The target is the tail fiber assembly protein from Yersinia enterocolitica.

Target sequence: PSPSQKAVFISQAKIDKSKLMSDASDKIETLKDRIEAGQDKTAELTLWKSYRIALDDVDVSAAPDIEWPVAPDAVSTEA

Starting nanobody, numbered sequentially along the chain: QVQLQESGGGVVGPGGSLRLACAFSGRTSSINAMAWFRQTPGEERDFVAAITKGGKHTSYGDFVEGRFTITRDNAKNTVNLQMNFLKPEDTADYYCAAGYFTTDESLYLYWGQGTQVTVSS

The predicted pose of the binder on its target:
């Protein structure tokens, strides 16, 4: 793609990454609250934290050829 | 489906070095990290090192004490473990694994068959 098309792809990827990171953070905080309330969610919390680290690892300068980490919700339906 | 193949194991004297390599192939959509674990007969598997798909994050087991370095070569689809200052207690089967970035072996979905490292005095 041209330099201007590349810049548009990168800007969109930054937005996508930010939204996914925010969604993961919300999920993590909710899981922490549920554990504090006595639910057995430690394995899920570990998985969501690992996913958030994987999101942080994404290099948006590779847009549009980014392979996004699969969210834990989607992995459970594949298993 | 992902297939993992370890290489580079062998016999070395104390203080020596070895470089392990893990070649991977197949679909990678569910893989966010590659890791090395090790196991001695009769013991539980120990976390050695992990690296994220993009290479930005690494983690090491406490016993590594700065002696090992995990790296990733995306052009060759390999993950490498440089092991320096080897001690007899590093003797083990070393396994490459692929899955999620964590020390928890249960979150690694795919495993190689292992390569033996022997450090003999």
């Amino acid at each position: 793609p041209s330099p201007s098309q590349k810049a548009v792809f990168i800007s969109q990827a930054k937005i996508d990454k930010s939204k996914l990171m925010s969604d993961a953070s919300d999920k993590i905080e909710t899981l922490k609250d549920r554990i504090e309330a006595g639910q057995d969610k430690t394995a899920e919390l570990t998985l969501w934290k690992s996913y958030r680290i994987a999101l942080d690892d994404v290099d948006v300068s590779a847009a549009p050829d980014i392979e996004w980490p699969v969210a834990p919700d989607a992995v459970s339906t594949e298993a | 489906q992902v297939q993992l193949q370890e290489s580079g194991g062998g016999v070395v004297g104390p203080g020596g070095s070895l470089r392990l390599a893990c070649a991977f192939s197949g679909r990678t959509s569910s893989i966010n990290a590659m890791a090395w674990f090790r196991q001695t007969p009769g013991e539980e598997r120990d976390f050695v090192a992990a690296i994220t798909k993009g290479g930005k994050h690494t983690s090491y087991g406490d016993f590594v004490e700065g002696r090992f370095t995990i790296t990733r070569d995306n052009a060759k689809n390999t993950v490498n473990l440089q092991m320096n200052f080897l001690k007899p207690e590093d003797t083990a089967d070393y396994y490459c694994a692929a899955g999620y970035f964590t020390t928890d072996e249960s979150l690694y979905l795919y495993w190689g068959q292992g390569t033996q490292v022997t450090v003999s005095s």

Every structure here is a computer model of the two proteins together, and every outcome is predicted from those models rather than measured.

The binder's Ser30 in CDR1 has no steady partner, while Phe101 in CDR3 rests against target Ile53 and hydrogen-bonds to target Ser50 through its backbone. What does S30D + F101Y do?

Prediction: The variant scores below the starting design, which remains the running best. No reliable binding pose emerges. The added charge or the added hydroxyl could be responsible, but the pair cannot be separated.

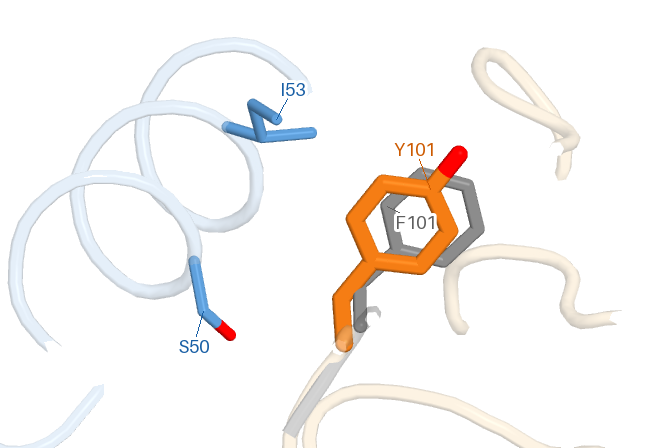
F101Y near Ser50 and Ile53, with the old side chain gray, the new one orange and target residues blue. In every panel, a dashed line is a polar contact in that particular model; some don't hold up in repeat predictions, and the text doesn't count them.

The binder's Leu107, also in CDR3, lies against target Thr46 and Leu47. How does F101A + L107F fare, removing the ring beside target Ile53 and adding one here?

Prediction: It underperforms badly in silico, and the model cannot place it with confidence. Alanine probably leaves Ile53 uncovered, though Phe107 may contribute too.

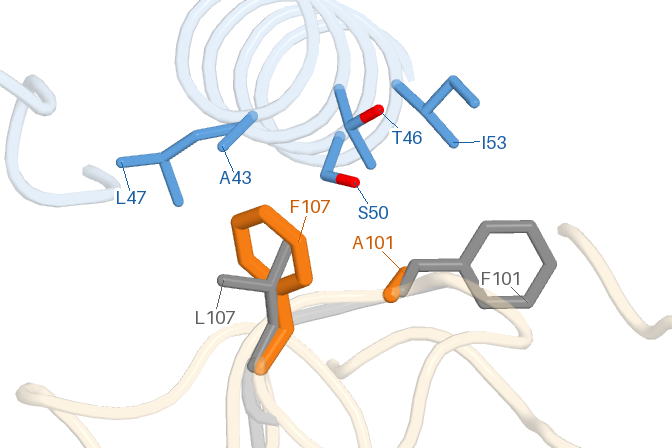
L107F and F101A overlaid on the earlier pose, near Thr46, Leu47, Ser50 and Ile53.

In CDR2, the binder's Gly55 makes a backbone hydrogen bond to target Asp57. What follows from G55N + L107V, which also shortens the side chain on target Thr46 and Leu47?

Prediction: The pair scores far below the running best, with no dependable pose. Valine may not reach the target helix as leucine does, but neither substitution is tested alone.

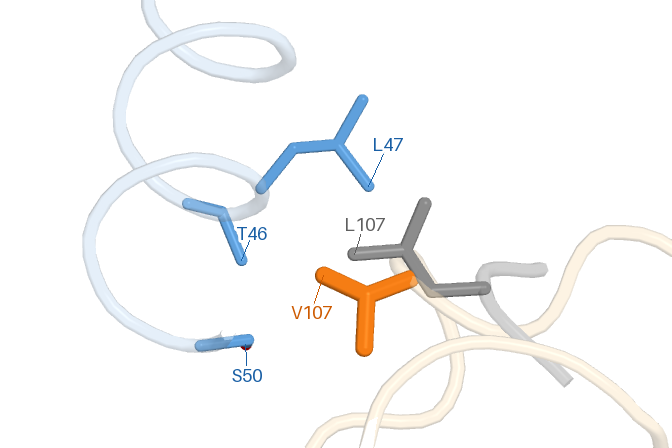
L107V beside Thr46, Leu47 and Ser50.

The binder's Ser29 only grazes target Glu67 and Val70. Its His57 sits against target Ile53 and Asp57 and hydrogen-bonds to Asp56. How do the hydrophobic replacements in S29F + H57L do?

Prediction: They underperform by a wide margin, and the binding mode is uncertain. Leucine cannot supply histidine's side-chain hydrogen bond, a plausible cost, though the bulk of Phe29 could also matter.

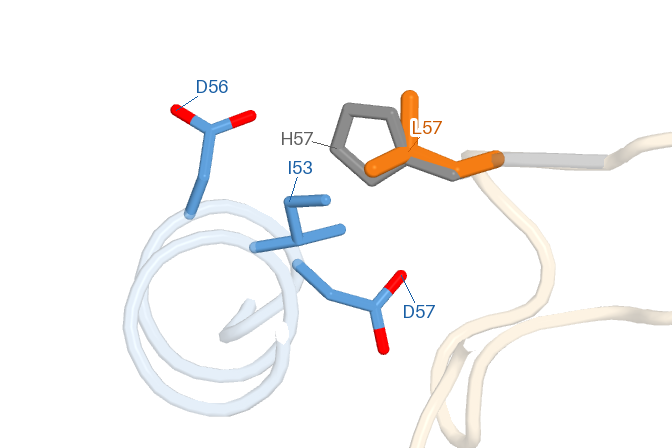
H57L overlaid on the earlier pose, near Ile53, Asp56 and Asp57.

The binder's Lys56 hydrogen-bonds to the backbone of target Asp56, lies against Asp57 and bonds to it through its own backbone. It also sits near the like charge of target Lys17. What is the effect of K56H?

Prediction: This variant scores far below the running best and has no convincing pose. Histidine is shorter and mostly neutral, so lysine's reach and charge beside the aspartates probably outweigh any repulsion from Lys17.

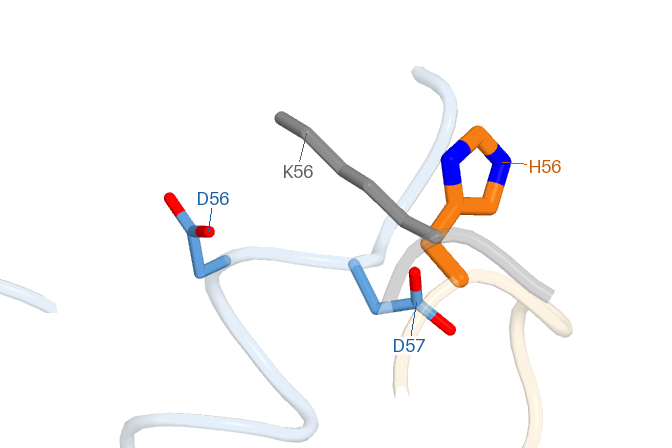
K56H beside Asp56 and Asp57.

What about S29T + L107Y, changing the binder's serine that brushes target Glu67 and Val70 and its leucine on target Thr46 and Leu47?

Prediction: The variant outperforms the starting design in silico and becomes the running best. Thr29 just brushes Val70, while Tyr107 keeps leucine's partners and reaches Ala43 as well. Broader coverage of the helix is the likelier explanation, although the two substitutions arrive together.

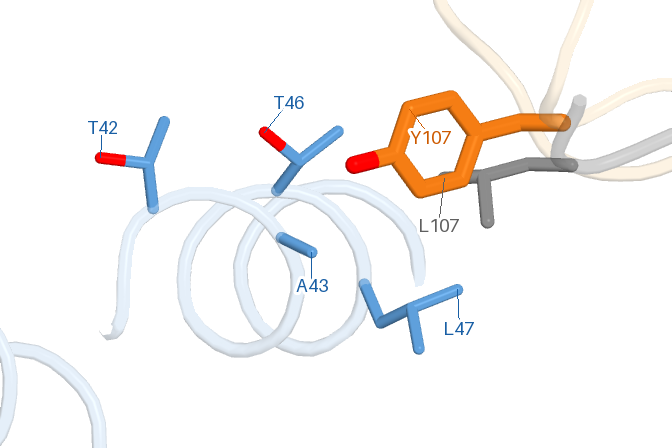
L107Y beside Thr42, Ala43, Thr46 and Leu47.

The binder's Thr52 in CDR2 both hydrogen-bonds to target Asp57 and nestles against it. How does T52S + Y107L compare, with leucine back in place of the tyrosine on target Ala43, Thr46 and Leu47?

Prediction: It scores far below the running best, without a trustworthy pose. Since leucine is compatible with a pose in the starting design, suspicion falls on serine, which keeps threonine's hydroxyl but lacks its methyl group.

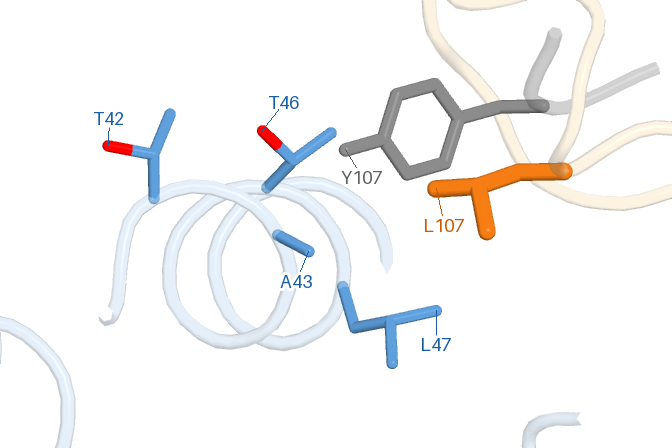
Y107L beside Thr42, Ala43, Thr46 and Leu47.

In the running best, the binder's Thr52 and Lys56 both hold target Asp57, and Lys56 now also forms a salt bridge with target Asp56. What happens with a ring at each position, T52H + K56Y?

Prediction: The variant underperforms heavily, and its placement is unresolved. Tyrosine cannot form the salt bridge, and histidine may crowd Asp57. Either could account for the result.

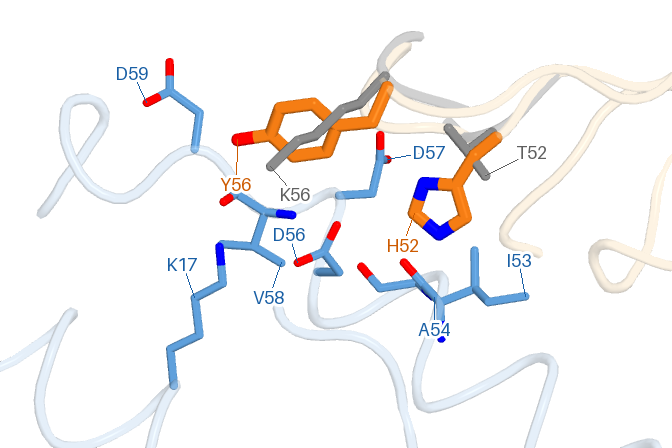
K56Y and T52H overlaid on the earlier pose, near Lys17, Asp56 and Asp57.

How does T52L do on its own, changing the binder's threonine that touches and hydrogen-bonds to target Asp57?

Prediction: It lands far below the running best, with no credible pose. Leucine is larger and has no hydroxyl to offer the carboxylate. Taken with the serine and histidine variants, this suggests that both threonine's shape and its polarity matter.

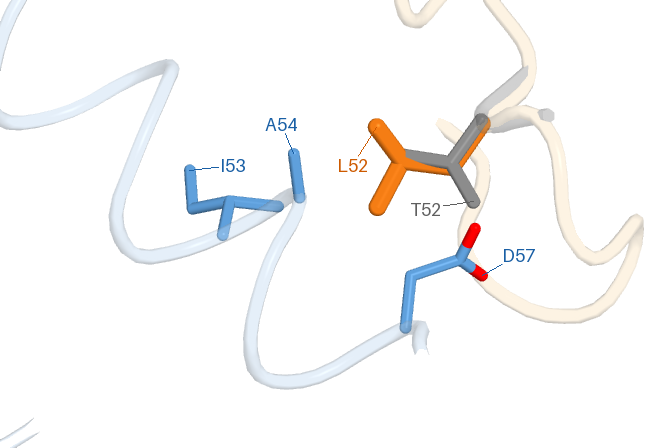
T52L overlaid on the earlier pose, near Ile53, Ala54 and Asp57.

The binder's Gly54 in CDR2 meets the target only through a backbone hydrogen bond to Asp57. What comes of G54Y?

Prediction: It scores above the running best and takes its place. Tyr54 keeps the backbone bond, lies across target Asp57, Val58 and Asp59, and hydrogen-bonds to the backbone of Glu67. The ring appears to cover unused loop surface while its hydroxyl anchors the far end.

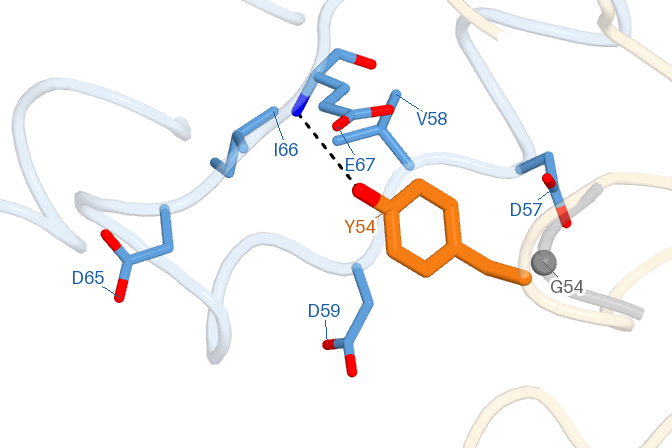
G54Y among Asp57, Val58, Asp59 and Glu67.

The binder's Asn32 in CDR1 rests on target Ala54. What does N32Y + Y54S do, placing a tyrosine there and removing the one that spans target Asp57 to Asp59 and reaches Glu67?

Prediction: The variant underperforms in silico. Tyr32 adds contact with target Pro69 and a hydrogen bond to the Val70 backbone, and the binder's Tyr100 gains target Ser50. Ser54 bonds to Asp57 but gives up Val58, Asp59 and Glu67, while the binder's Gly55 and Lys56 lose their hold on Asp57. The losses in CDR2 seem to outweigh the gains.

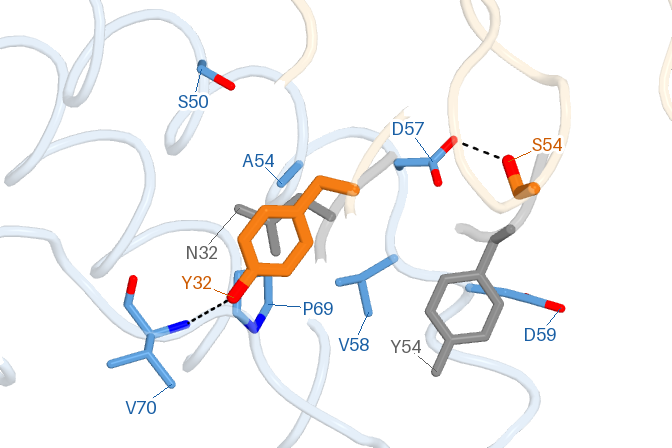
Y54S and N32Y near Ala54, Asp57, Val58, Asp59, Pro69 and Val70.

The binder's Arg27 in CDR1 has no lasting contact, and Gly55 bonds to target Asp57 through its backbone. Where does R27N + G55K land?

Prediction: It scores above the running best, and both substitutions are carried forward. Asn27 has no steady partner either, and Lys55 keeps the same backbone bond, so contacts do not explain the gain. A positive charge near the target's aspartates might help, but that is conjecture.

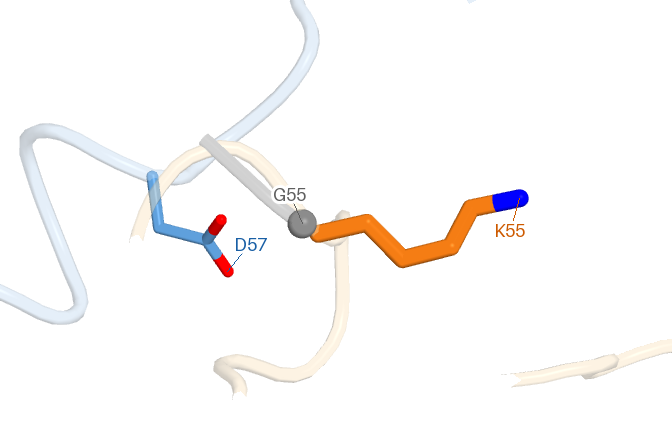
G55K beside Asp57.

What does the lone substitution F101S do, where the binder's phenylalanine covers target Ile53 and its backbone bonds to Ser50?

Prediction: The variant underperforms sharply and cannot be placed reliably. Serine could in principle keep the backbone bond, so the missing hydrophobic ring is the probable cause.

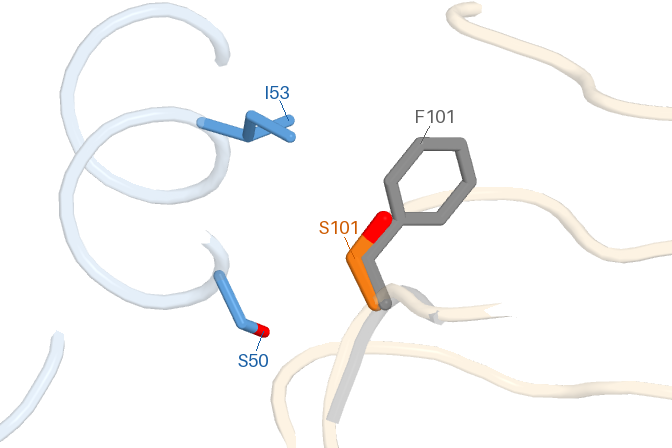
F101S overlaid on the earlier pose, near Ser50 and Ile53.

The binder's Lys53 in CDR2 forms a salt bridge with target Glu67 and a backbone hydrogen bond to Asp57. How does K53R + F101H fare, keeping a positive charge there and a ring beside target Ile53?

Prediction: It scores far below the running best, and the pose is in doubt. Histidine is probably too polar a partner for Ile53, although arginine's bulkier tip may also fit poorly.

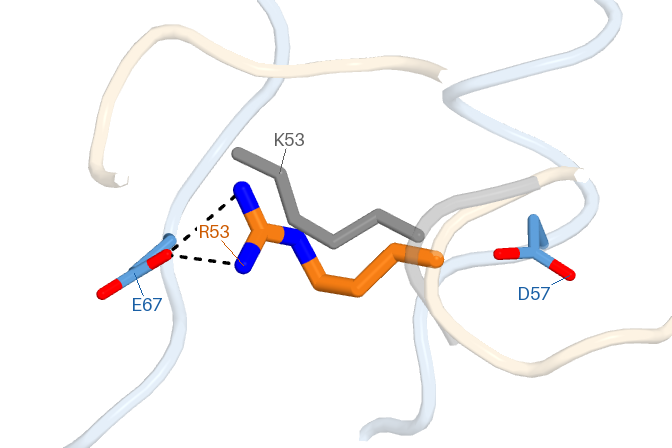
K53R beside Asp57 and Glu67.

The binder's Tyr54 lies along target Asp57, Val58 and Asp59 and hydrogen-bonds to Asp57 and Glu67. What is the result of Y54I?

Prediction: It underperforms by a large margin, with no settled pose. Isoleucine lacks the ring and hydroxyl, but so does the original glycine. Its branching close to the backbone may therefore disturb the turn that holds Asp57.

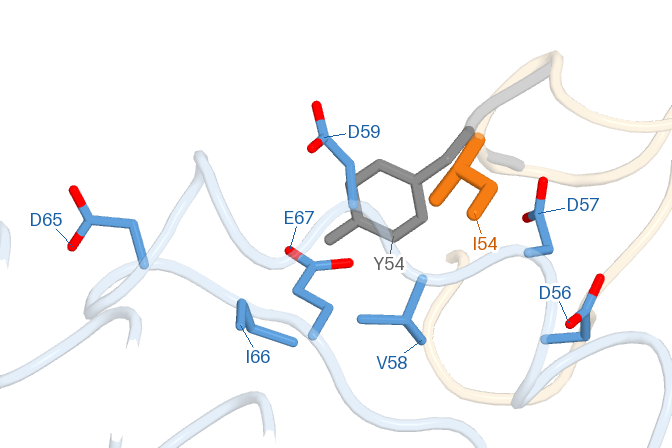
Y54I overlaid on the earlier pose, near Asp57, Val58, Asp59 and Glu67.

The binder's Thr52 and Lys53 both bond to target Asp57, and Lys53 pairs with Glu67. What does T52S + K53W bring?

Prediction: This pair scores far below the running best and yields no reliable complex. Tryptophan cannot form the salt bridge, yet serine at 52 also appears in an earlier poor variant, so the cause remains open.

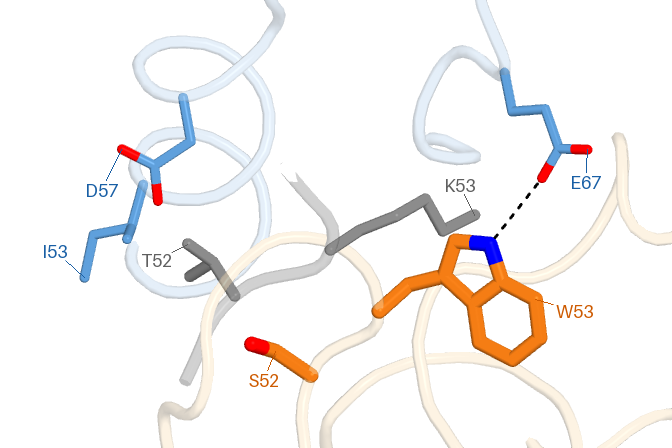
K53W and T52S near Ile53, Asp57 and Glu67.

The binder's Asn32 touches target Ala54, and Tyr107 now rests on Thr46 and Leu47, without the Ala43 contact. How do the flexible side chains of N32K + Y107M compare?

Prediction: They underperform severely, leaving the binding mode unclear. Lysine may put a charge against nonpolar Ala54, or methionine may cover the helix less well than tyrosine.

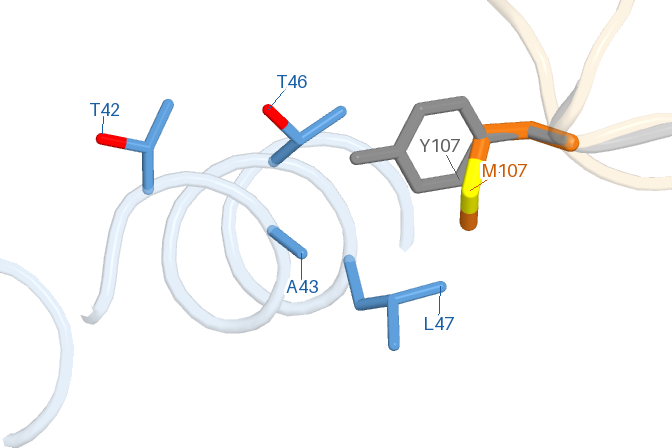
Y107M overlaid on the earlier pose, near Thr42, Ala43, Thr46 and Leu47.

What happens with Y107R alone, replacing the binder's ring on target Thr46 and Leu47?

Prediction: The variant scores far below the running best. Arg107 still touches Leu47 and hydrogen-bonds to the backbone of target Ala43, but it loses Thr46. A charged side chain seems ill suited to this uncharged patch, even with a new hydrogen bond.

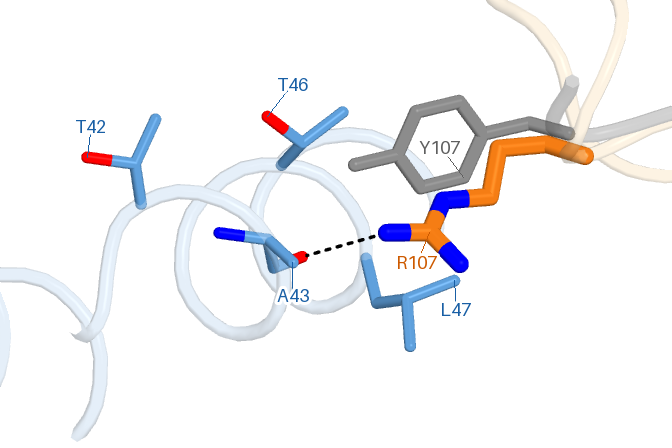
Y107R beside Thr42, Ala43, Thr46 and Leu47.

With the binder's Asn32 on target Ala54 and its Tyr54 stretching over Asp57, Val58 and Asp59 to Glu67, how does N32W + Y54H do?

Prediction: It underperforms in silico, and the running best stays. Trp32 spreads over target Ala54, Glu67, Trp68 and Pro69, while His54 keeps only its contacts with Asp57. A larger footprint at 32 apparently does not make up for losing Tyr54, though neither substitution is isolated.

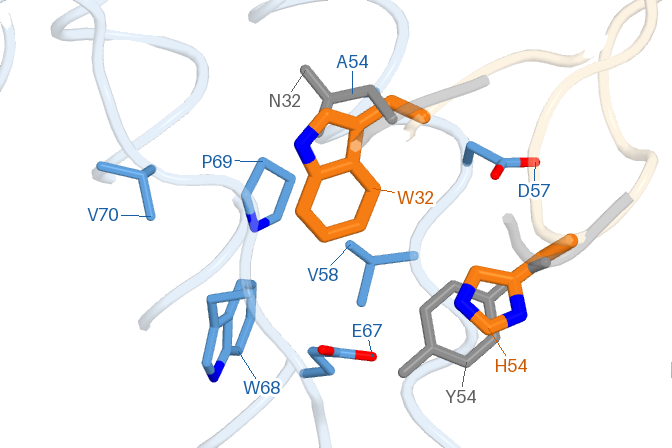
Y54H and N32W near Ala54, Asp57, Glu67, Trp68 and Pro69.

The best design overall carries R27N + S29T + G54Y + G55K + L107Y. It scores far above the starting design, and its modeled interface is moderately confident.

Final sequence: QVQLQESGGGVVGPGGSLRLACAFSGNTTSINAMAWFRQTPGEERDFVAAITKYKKHTSYGDFVEGRFTITRDNAKNTVNLQMNFLKPEDTADYYCAAGYFTTDESYYLYWGQGTQVTVSS

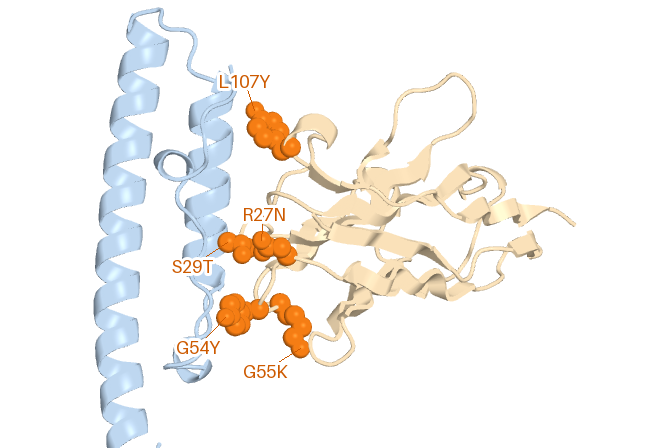
The final complex, with the target pale blue, the binder pale orange and side chains that differ from the start as orange spheres.

The predictions favor a binder whose CDR2 wraps target Asp57 in backbone hydrogen bonds and complements the acidic residues around it. That means threonine at binder position 52, Lys53 paired with target Glu67, and Lys56 and His57 engaging target Asp56. Tyrosine at 54, which lies across the target loop and reaches the Glu67 backbone, is the only substitution that improves the outcome on its own. Lysine at 55 fits too, though its contribution is not isolated.

Along the target helix, the predictions favor hydrophobic rings from CDR3: Phe101 on Ile53 and Tyr107 on Thr46 and Leu47. Tyr100 also touches Leu47 but is never varied. In CDR1, Asn32 stays on target Ala54, and larger rings there are tested only alongside the loss of Tyr54.

The clearest things to avoid are leucine at binder position 52, isoleucine at 54, histidine at 56, serine at 101 and arginine at 107, each of which scores far lower alone. Extra contacts elsewhere do not appear to repay a weaker grip on Asp57 and its neighbors.